User: The target is a nuclear transport factor 2 family protein from Bacteroidota.

Target sequence: MRYNILTQIFVGYLLIIATSCNSGERSIDKDRMHTEVVQAMDGMVMAWNDQKLEEALSYYWNSPDLVWINRTGVDKGYQPIFDAYLQDFQDRSKMGTYTYKLLHEEVLGSNAVFTTIEWKITMAEDTIGGVSSFIWKKIDGRWVITKEHAS

Starting minibinder: SILDRLSPRAQLALGAYLVERRRLRRRRREAGDPDGAEEEAALAEFLERVRERFPDERELIVEYIRRNP

Folding the sequences together gives this model.
Amino acid sequence: MRYNILTQIFVGYLLIIATSCNSGERSIDKDRMHTEVVQAMDGMVMAWNDQKLEEALSYYWNSPDLVWINRTGVDKGYQPIFDAYLQDFQDRSKMGTYTYKLLHEEVLGSNAVFTTIEWKITMAEDTIGGVSSFIWKKIDGRWVITKEHAS
Amino acid sequence: SILDRLSPRAQLALGAYLVERRRLRRRRREAGDPDGAEEEAALAEFLERVRERFPDERELIVEYIRRNP
Repeated sequence: MRYNILTQIFVGYLLIIATSCNSGERSIDKDRMHTEVVQAMDGMVMAWNDQKLEEALSYYWNSPDLVWINRTGVDKGYQPIFDAYLQDFQDRSKMGTYTYKLLHEEVLGSNAVFTTIEWKITMAEDTIGGVSSFIWKKIDGRWVITKEHAS
Repeated sequence: SILDRLSPRAQLALGAYLVERRRLRRRRREAGDPDGAEEEAALAEFLERVRERFPDERELIVEYIRRNP
């Protein structure tokens, strides 16, 4: 039996290598925060597309202080959102395919990043979508969404 | 479009219902659901959920379903 170890190398390492630069300390911190938040966003989207609903939702701040702003007002708390998603996607095969385009990103401080995305989910042949803005914070070593404004 | 006027949560719930509707229609073609009773029940259950969870968006959701039979 032959093993081909070279075929098991992660594609993700190629992206990190390609984005390295000869920046100073300030540039490195900003570039690292951008990379980490994009990786968190990509992780959330990958979990959704793998139909791992609970893993996808783990990128939201698991706290009663989570804030989600929409056309109908302000929703607060992780648990009501989690319960609503479980109700809608109890059958995970209904989740569809999530894609996004990053429209804007701004570092707000040492542990906070603002992002705006255009997102789409294709469910069979139907596509839903919108624009959402997020406040990401690094909490307990993980980037999570603490506030979302969807329009 | 109507979808652009819905909150993301309402769009997701509507999307999940539309997937279910499509599956029920496929089953009716294949297995012979002569009354369409399963589709009627799924719609009624969805509209009750809309009344509870998305009261301010209910008219838009109903209009979307009407325009996309």

Every structure and effect on binding here is a computational prediction, not a measurement.

What does the binder mutation R49Q do?

Advisor: Arg49, in the binder's second helix, rests against target Gln87. The variant scores far below the starting design and has no reliable binding pose. Arginine's reach or charge may matter here.

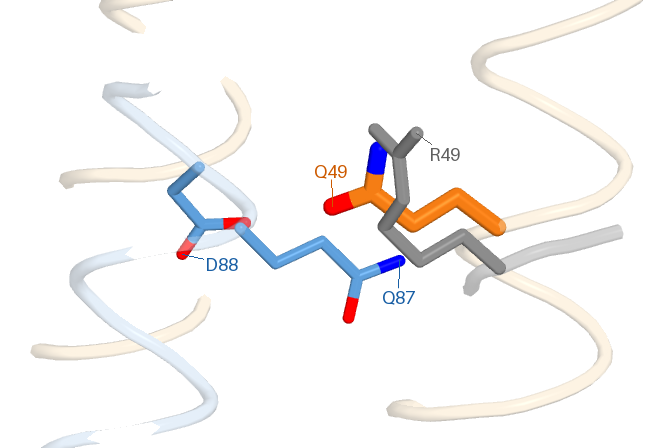
R49Q near target Gln87 and Asp88, with the old side chain gray, the new one orange and target residues blue. These views use one predicted model apiece and draw its polar contacts as dashes; only those that persist from model to model count as bonds in the text.

User: What about L12F?

Advisor: Leu12, in the first helix, nestles among target Trp48, Tyr85, Phe89 and Ile128. The predicted loss is large, with no clear docking position. This hydrophobic pocket probably cannot accommodate the bulkier ring.

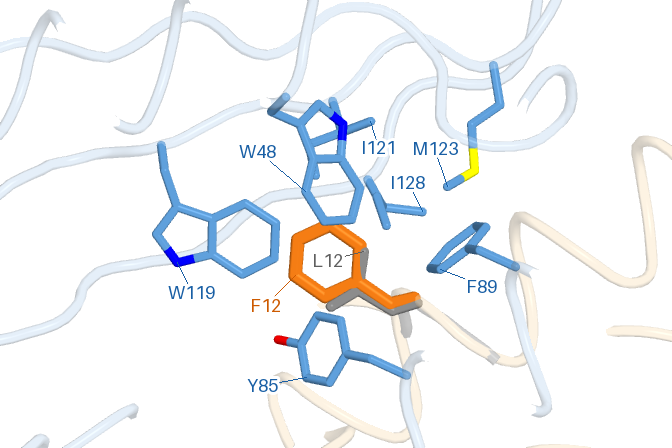
L12F overlaid on the earlier pose, among target Trp48, Tyr85, Phe89 and Ile128.

User: And L6R?

Advisor: Leu6, in the binder's opening loop, grazes target Arg71. The variant ranks far lower, and its placement is uncertain. The new positive charge might repel Arg71, or the loop may need leucine to hold its shape.

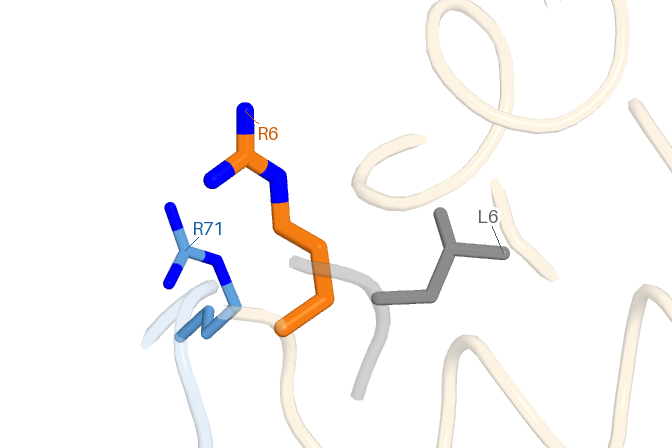
L6R overlaid on the earlier pose, beside target Arg71.

User: How does L3I fare?

Advisor: Leu3, in the same loop, lightly touches target Thr127 and Ile128. Binding is predicted to be much weaker, with no dependable pose. Such faint contacts do not explain so large an effect.

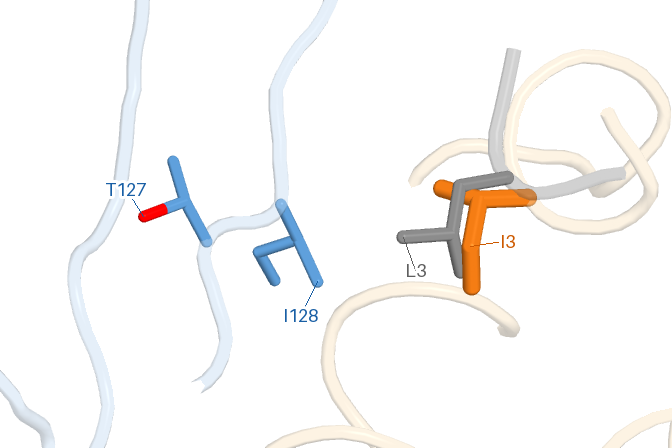
L3I near target Thr127 and Ile128.

User: What if L3V, R23A and E57M come together?

Advisor: Leu3 has those same light contacts. Arg23, in the first helix, forms a salt bridge with target Asp91 and hydrogen bonds to Ser93, while Glu57, in the third, leans on target Thr72. The combination scores far below the parent sequence and cannot be placed reliably. Losing Arg23's polar bonds is a plausible cause, but no mutation is isolated.

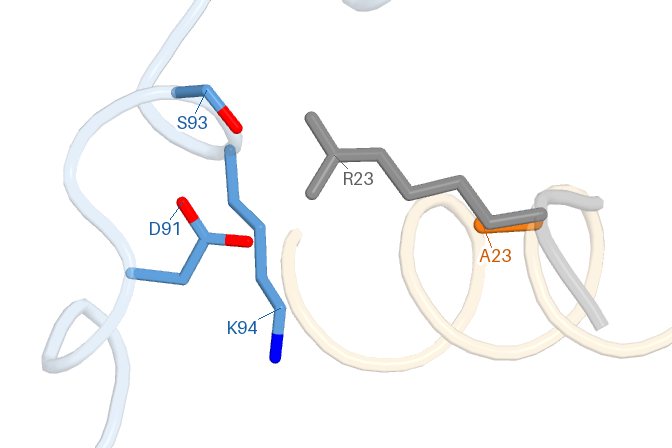
R23A near target Asp91, Ser93 and Lys94.

User: What happens with R49F?

Advisor: This again replaces the arginine lying against target Gln87. It brings a large predicted loss and an unresolved pose. Neither glutamine nor phenylalanine substitutes, suggesting that a long, positive side chain suits this spot near target Asp88.

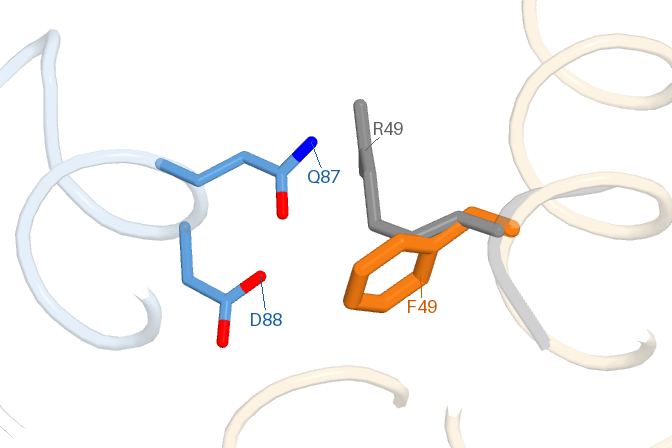
R49F overlaid on the earlier pose, near target Gln87 and Asp88.

User: And R9W with R53I and E57L?

Advisor: Arg9, in the first helix, contacts target Trp68 and Tyr85. Arg53, in the second, touches target Ala84, hydrogen bonds to Gln87 and pairs with Asp88. Glu57 meets target Thr72. The variant ranks far lower, without a trustworthy pose. Trading charged residues for hydrophobic ones may remove needed polar bonds, though the individual effects cannot be separated.

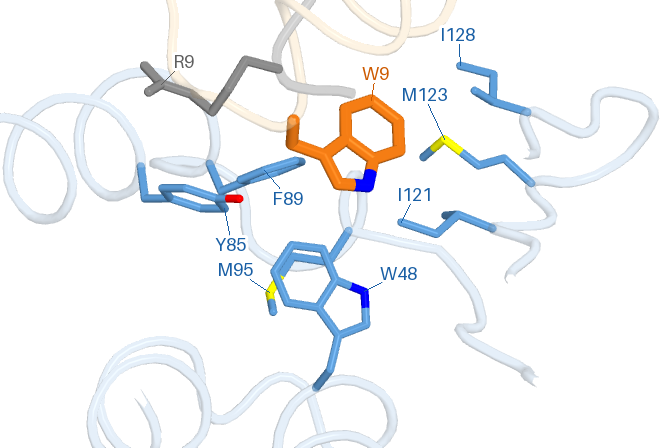
R9W with target residues including Trp48, Tyr85 and Phe89.

User: What does R26E do?

Advisor: Arg26, in the first helix, has no lasting contact with the target. The variant is predicted to bind more tightly and becomes the parent sequence. Glu26 makes no steady contact either, so the effect may be indirect, perhaps easing repulsion in an arginine-rich stretch of the binder.

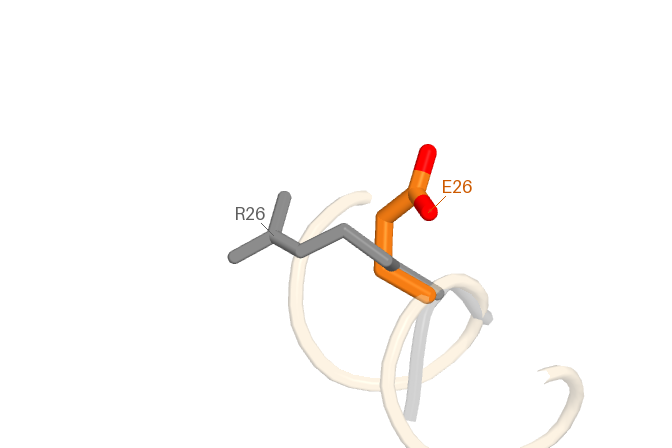
R26E, with no target residue close enough to draw.

User: How about R22H?

Advisor: Arg22, in the first helix, lies against target Ala124 and Glu125, forming a salt bridge with the latter. The variant scores about level with the parent sequence and is not kept. His22 touches both residues without the bridge. Elsewhere, binder Gln11 gains contact with target Trp119, and binder Arg49 loses target Gln87. The bridge seems dispensable.

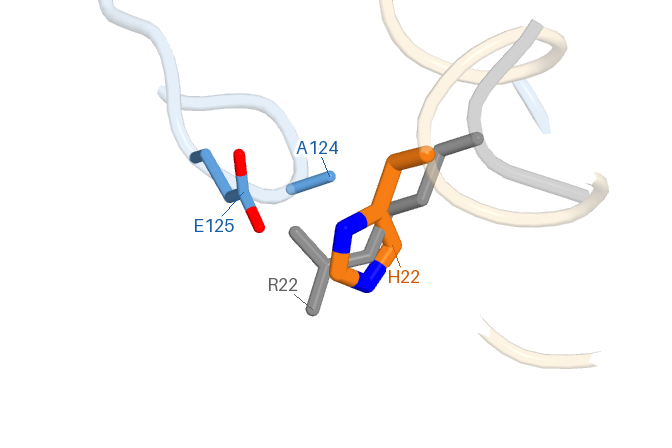
R22H beside target Ala124 and Glu125.

User: And V19F?

Advisor: Val19, in the first helix, sits against target Lys94 and Met123. Predicted binding is far weaker, and no convincing pose emerges. The space probably fits a small hydrophobic group but not a ring.

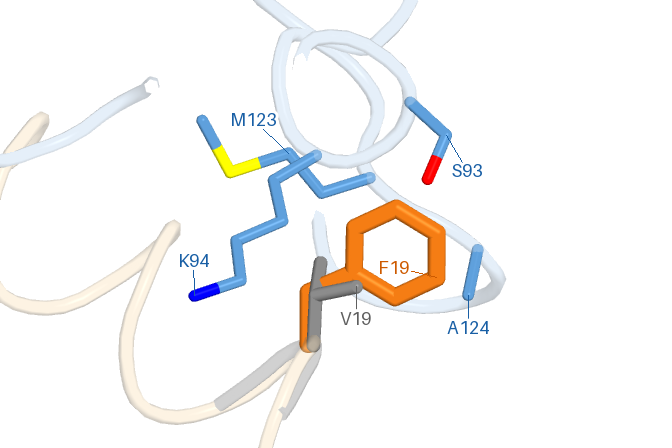
V19F near target Ser93, Lys94, Met123 and Ala124.

User: What comes of R5A?

Advisor: Arg5, in the opening loop, hydrogen bonds through its backbone to target Arg71. The ranking is essentially unchanged, so the parent sequence stays. Ala5 keeps the bond, which likely explains why the side chain matters little.

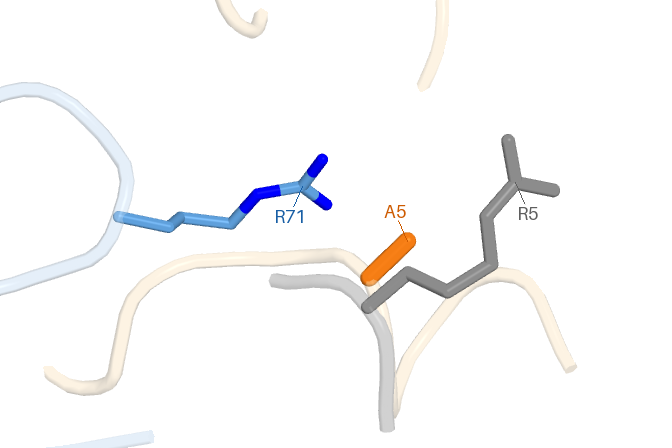
R5A beside target Arg71.

User: What about R53Y?

Advisor: Arg53 engages target Ala84, Gln87 and Asp88. The result is a large predicted loss. Tyr53 still hydrogen bonds to Gln87 but gives up the Ala84 contact and the Asp88 salt bridge, suggesting that the hydrogen bond alone is insufficient.

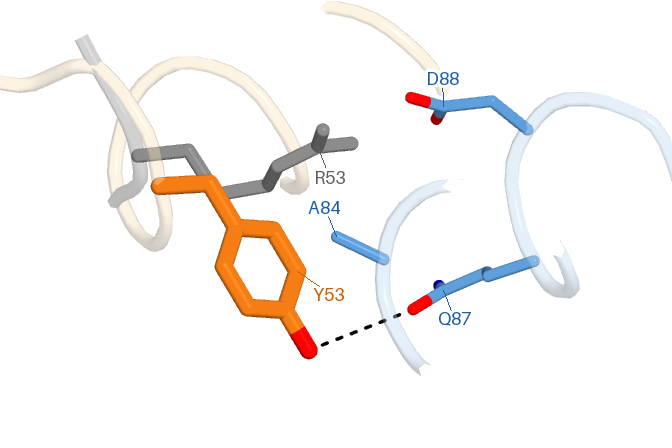
R53Y near target Ala84, Gln87 and Asp88.

User: How does L18A compare?

Advisor: Leu18, in the first helix, only brushes target Asp126 in the parent sequence. The variant ranks lower. Ala18 has no steady target contact, so leucine may supply useful packing at the interface's edge.

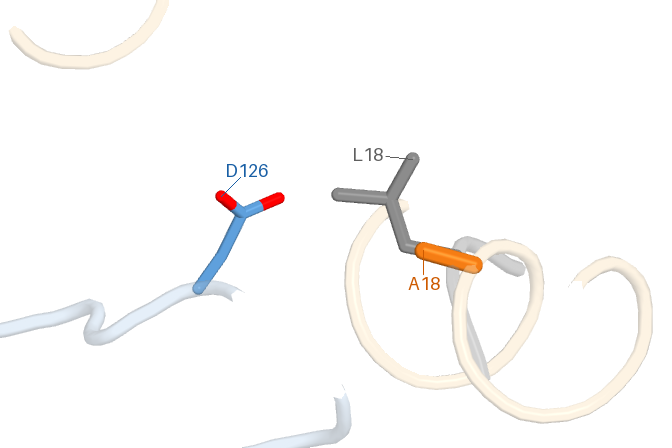
L18A near target Asp126.

User: And L18M?

Advisor: This replaces the same leucine beside target Asp126, and it also scores below the parent sequence. Met18 keeps the faint contact, but binder Arg22 no longer rests on target Ala124. Leucine's shape may help position its neighbors.

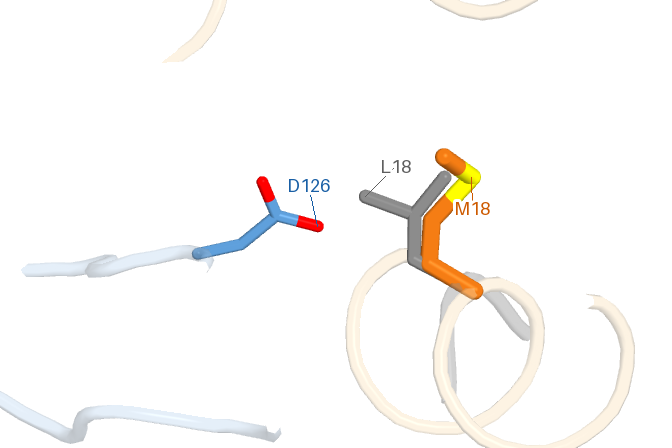
L18M near target Asp126.

User: What does L3Y do?

Advisor: Leu3 skims target Thr127 and Ile128. The variant is predicted to bind much more weakly. Tyr3 settles against Ile128, but binder Leu12 loses contact with target Trp48. Together with L3I, this suggests that leucine's particular shape helps seat the loop and adjoining helix.

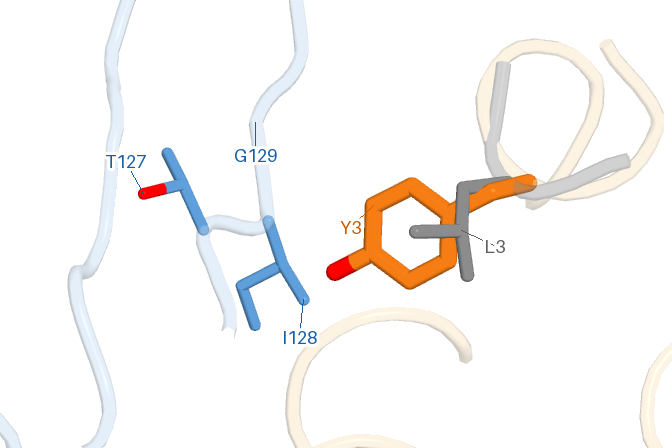
L3Y near target Thr127, Ile128 and Gly129.

User: How about A13T?

Advisor: Ala13, in the first helix, just reaches target Asp88. The predicted gain is large, and A13T joins R26E in the parent sequence. Thr13 presses against Asp88 and hydrogen bonds to it. Its hydroxyl probably gives the carboxylate a well-placed partner while adding little bulk.

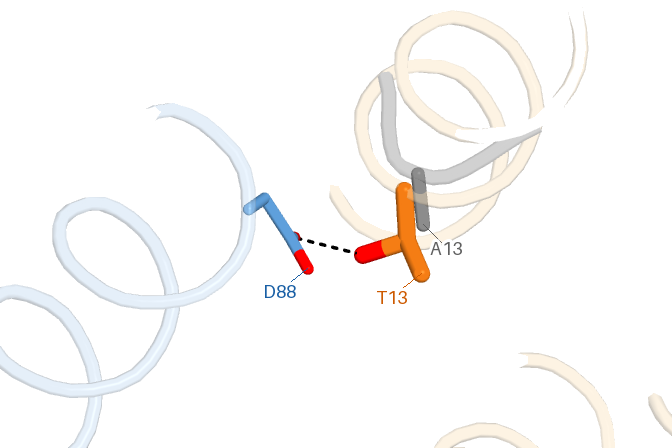
A13T beside target Asp88.

User: What about L12M, R22N and R23E together?

Advisor: Leu12 fills the target's hydrophobic pocket, Arg22 pairs with target Glu125, and Arg23 bonds to target Asp91 and Ser93. The variant ranks far lower. Met12 keeps target Trp48 and Tyr85 but trades Phe89 and Ile128 for Trp119 and Ile121. Asn22 hardly reaches target Ala124 and Glu125, and Glu23 puts a negative charge near Asp91. That repulsion may contribute, though no single mutation can be blamed.

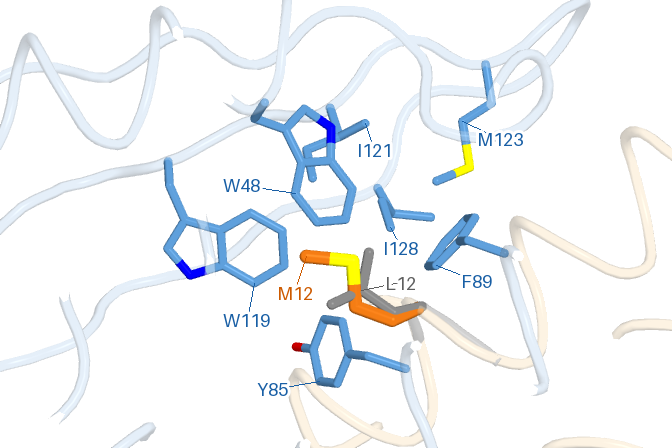
L12M among target Trp48, Tyr85, Phe89, Trp119, Ile121 and Ile128.

User: And D4S, P8D and R28A?

Advisor: Asp4, in the opening loop, grazes target Arg71. In the first helix, Pro8 rests on target Trp119 and Ala150, while Arg28 has no steady target contact. The variant scores above the parent sequence, and all three mutations carry forward. Asp8 retains proline's contacts and adds a hydrogen bond to target Trp68, despite the like charge of nearby target Glu148. Ser4 still grazes Arg71, Ala28 makes no lasting contact, and binder Asp56 loses touch with target Thr72. The new bond may help, but its contribution is not isolated.

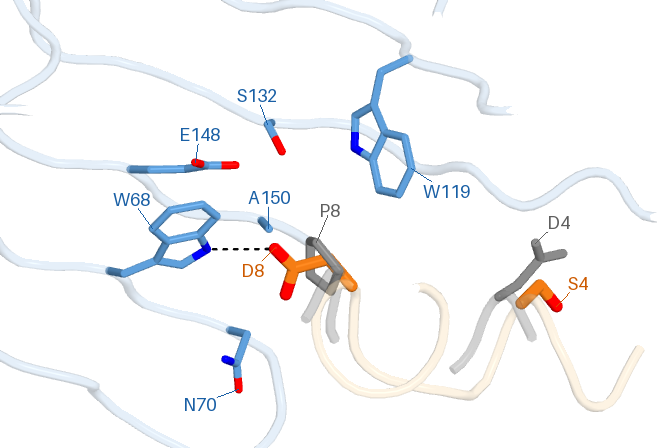
P8D and D4S with target residues including Trp68, Trp119, Glu148 and Ala150.

User: What happens with L18I?

Advisor: Leu18 still lightly touches target Asp126. Isoleucine brings a large predicted loss, with no reliable pose, and is not kept. Branching next to the backbone may strain the helix, but alanine and methionine suit helices and also rank lower, so leucine's exact fit probably matters too.

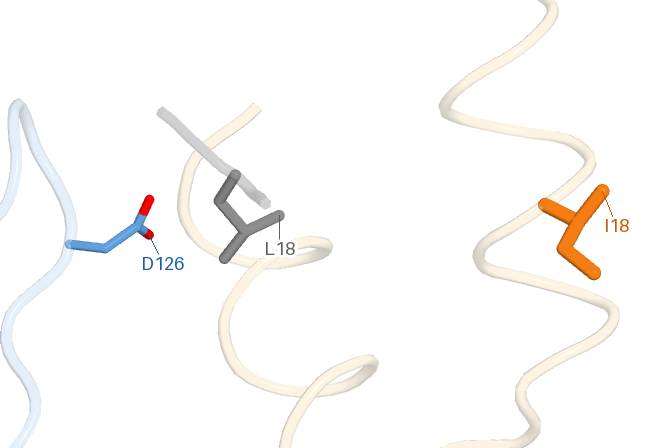
L18I overlaid on the earlier pose, near target Asp126.

User: Which design ranks highest overall?

Advisor: The one carrying D4S, P8D, A13T, R26E and R28A. It ranks far above the start, and its interface is predicted with confidence.

Final sequence: SILSRLSDRAQLTLGAYLVERRRLRERAREAGDPDGAEEEAALAEFLERVRERFPDERELIVEYIRRNP

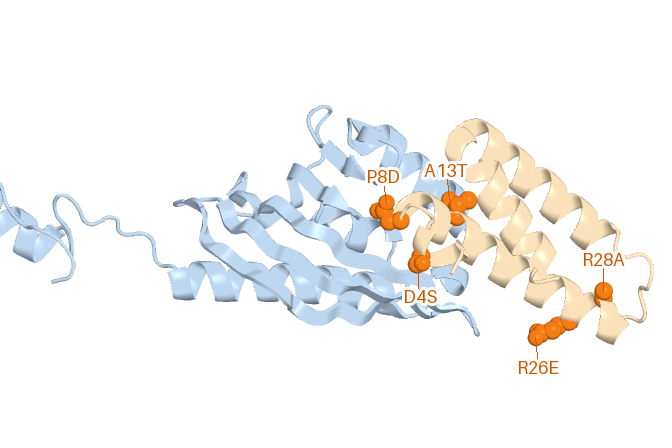
The final complex, with the target pale blue, the binder pale orange and side chains that differ from the start as orange spheres.

User: What does this target want from a binder?

Advisor: The predictions favor a first helix with modestly sized hydrophobic side chains: Leu12 among target Trp48, Tyr85, Phe89 and Ile128, and Val19 against target Lys94 and Met123.

Around these, they favor partners for the target's acidic residues. Target Asp88 takes a small hydrogen bond donor, binder Thr13, plus salt bridges from binder Arg49 and Arg53. Binder Arg23 pairs with target Asp91, and binder Asp8 bonds to target Trp68, though both positions change only in combined variants.

The predictions argue against aromatic rings at binder positions 3, 12, 19, 49 and 53, and probably a negative charge at 23. They also favor keeping binder Leu3, Leu6 and Leu18 despite their faint contacts, and prefer Glu26 away from the interface. Position 5 tolerates alanine, and position 22 histidine.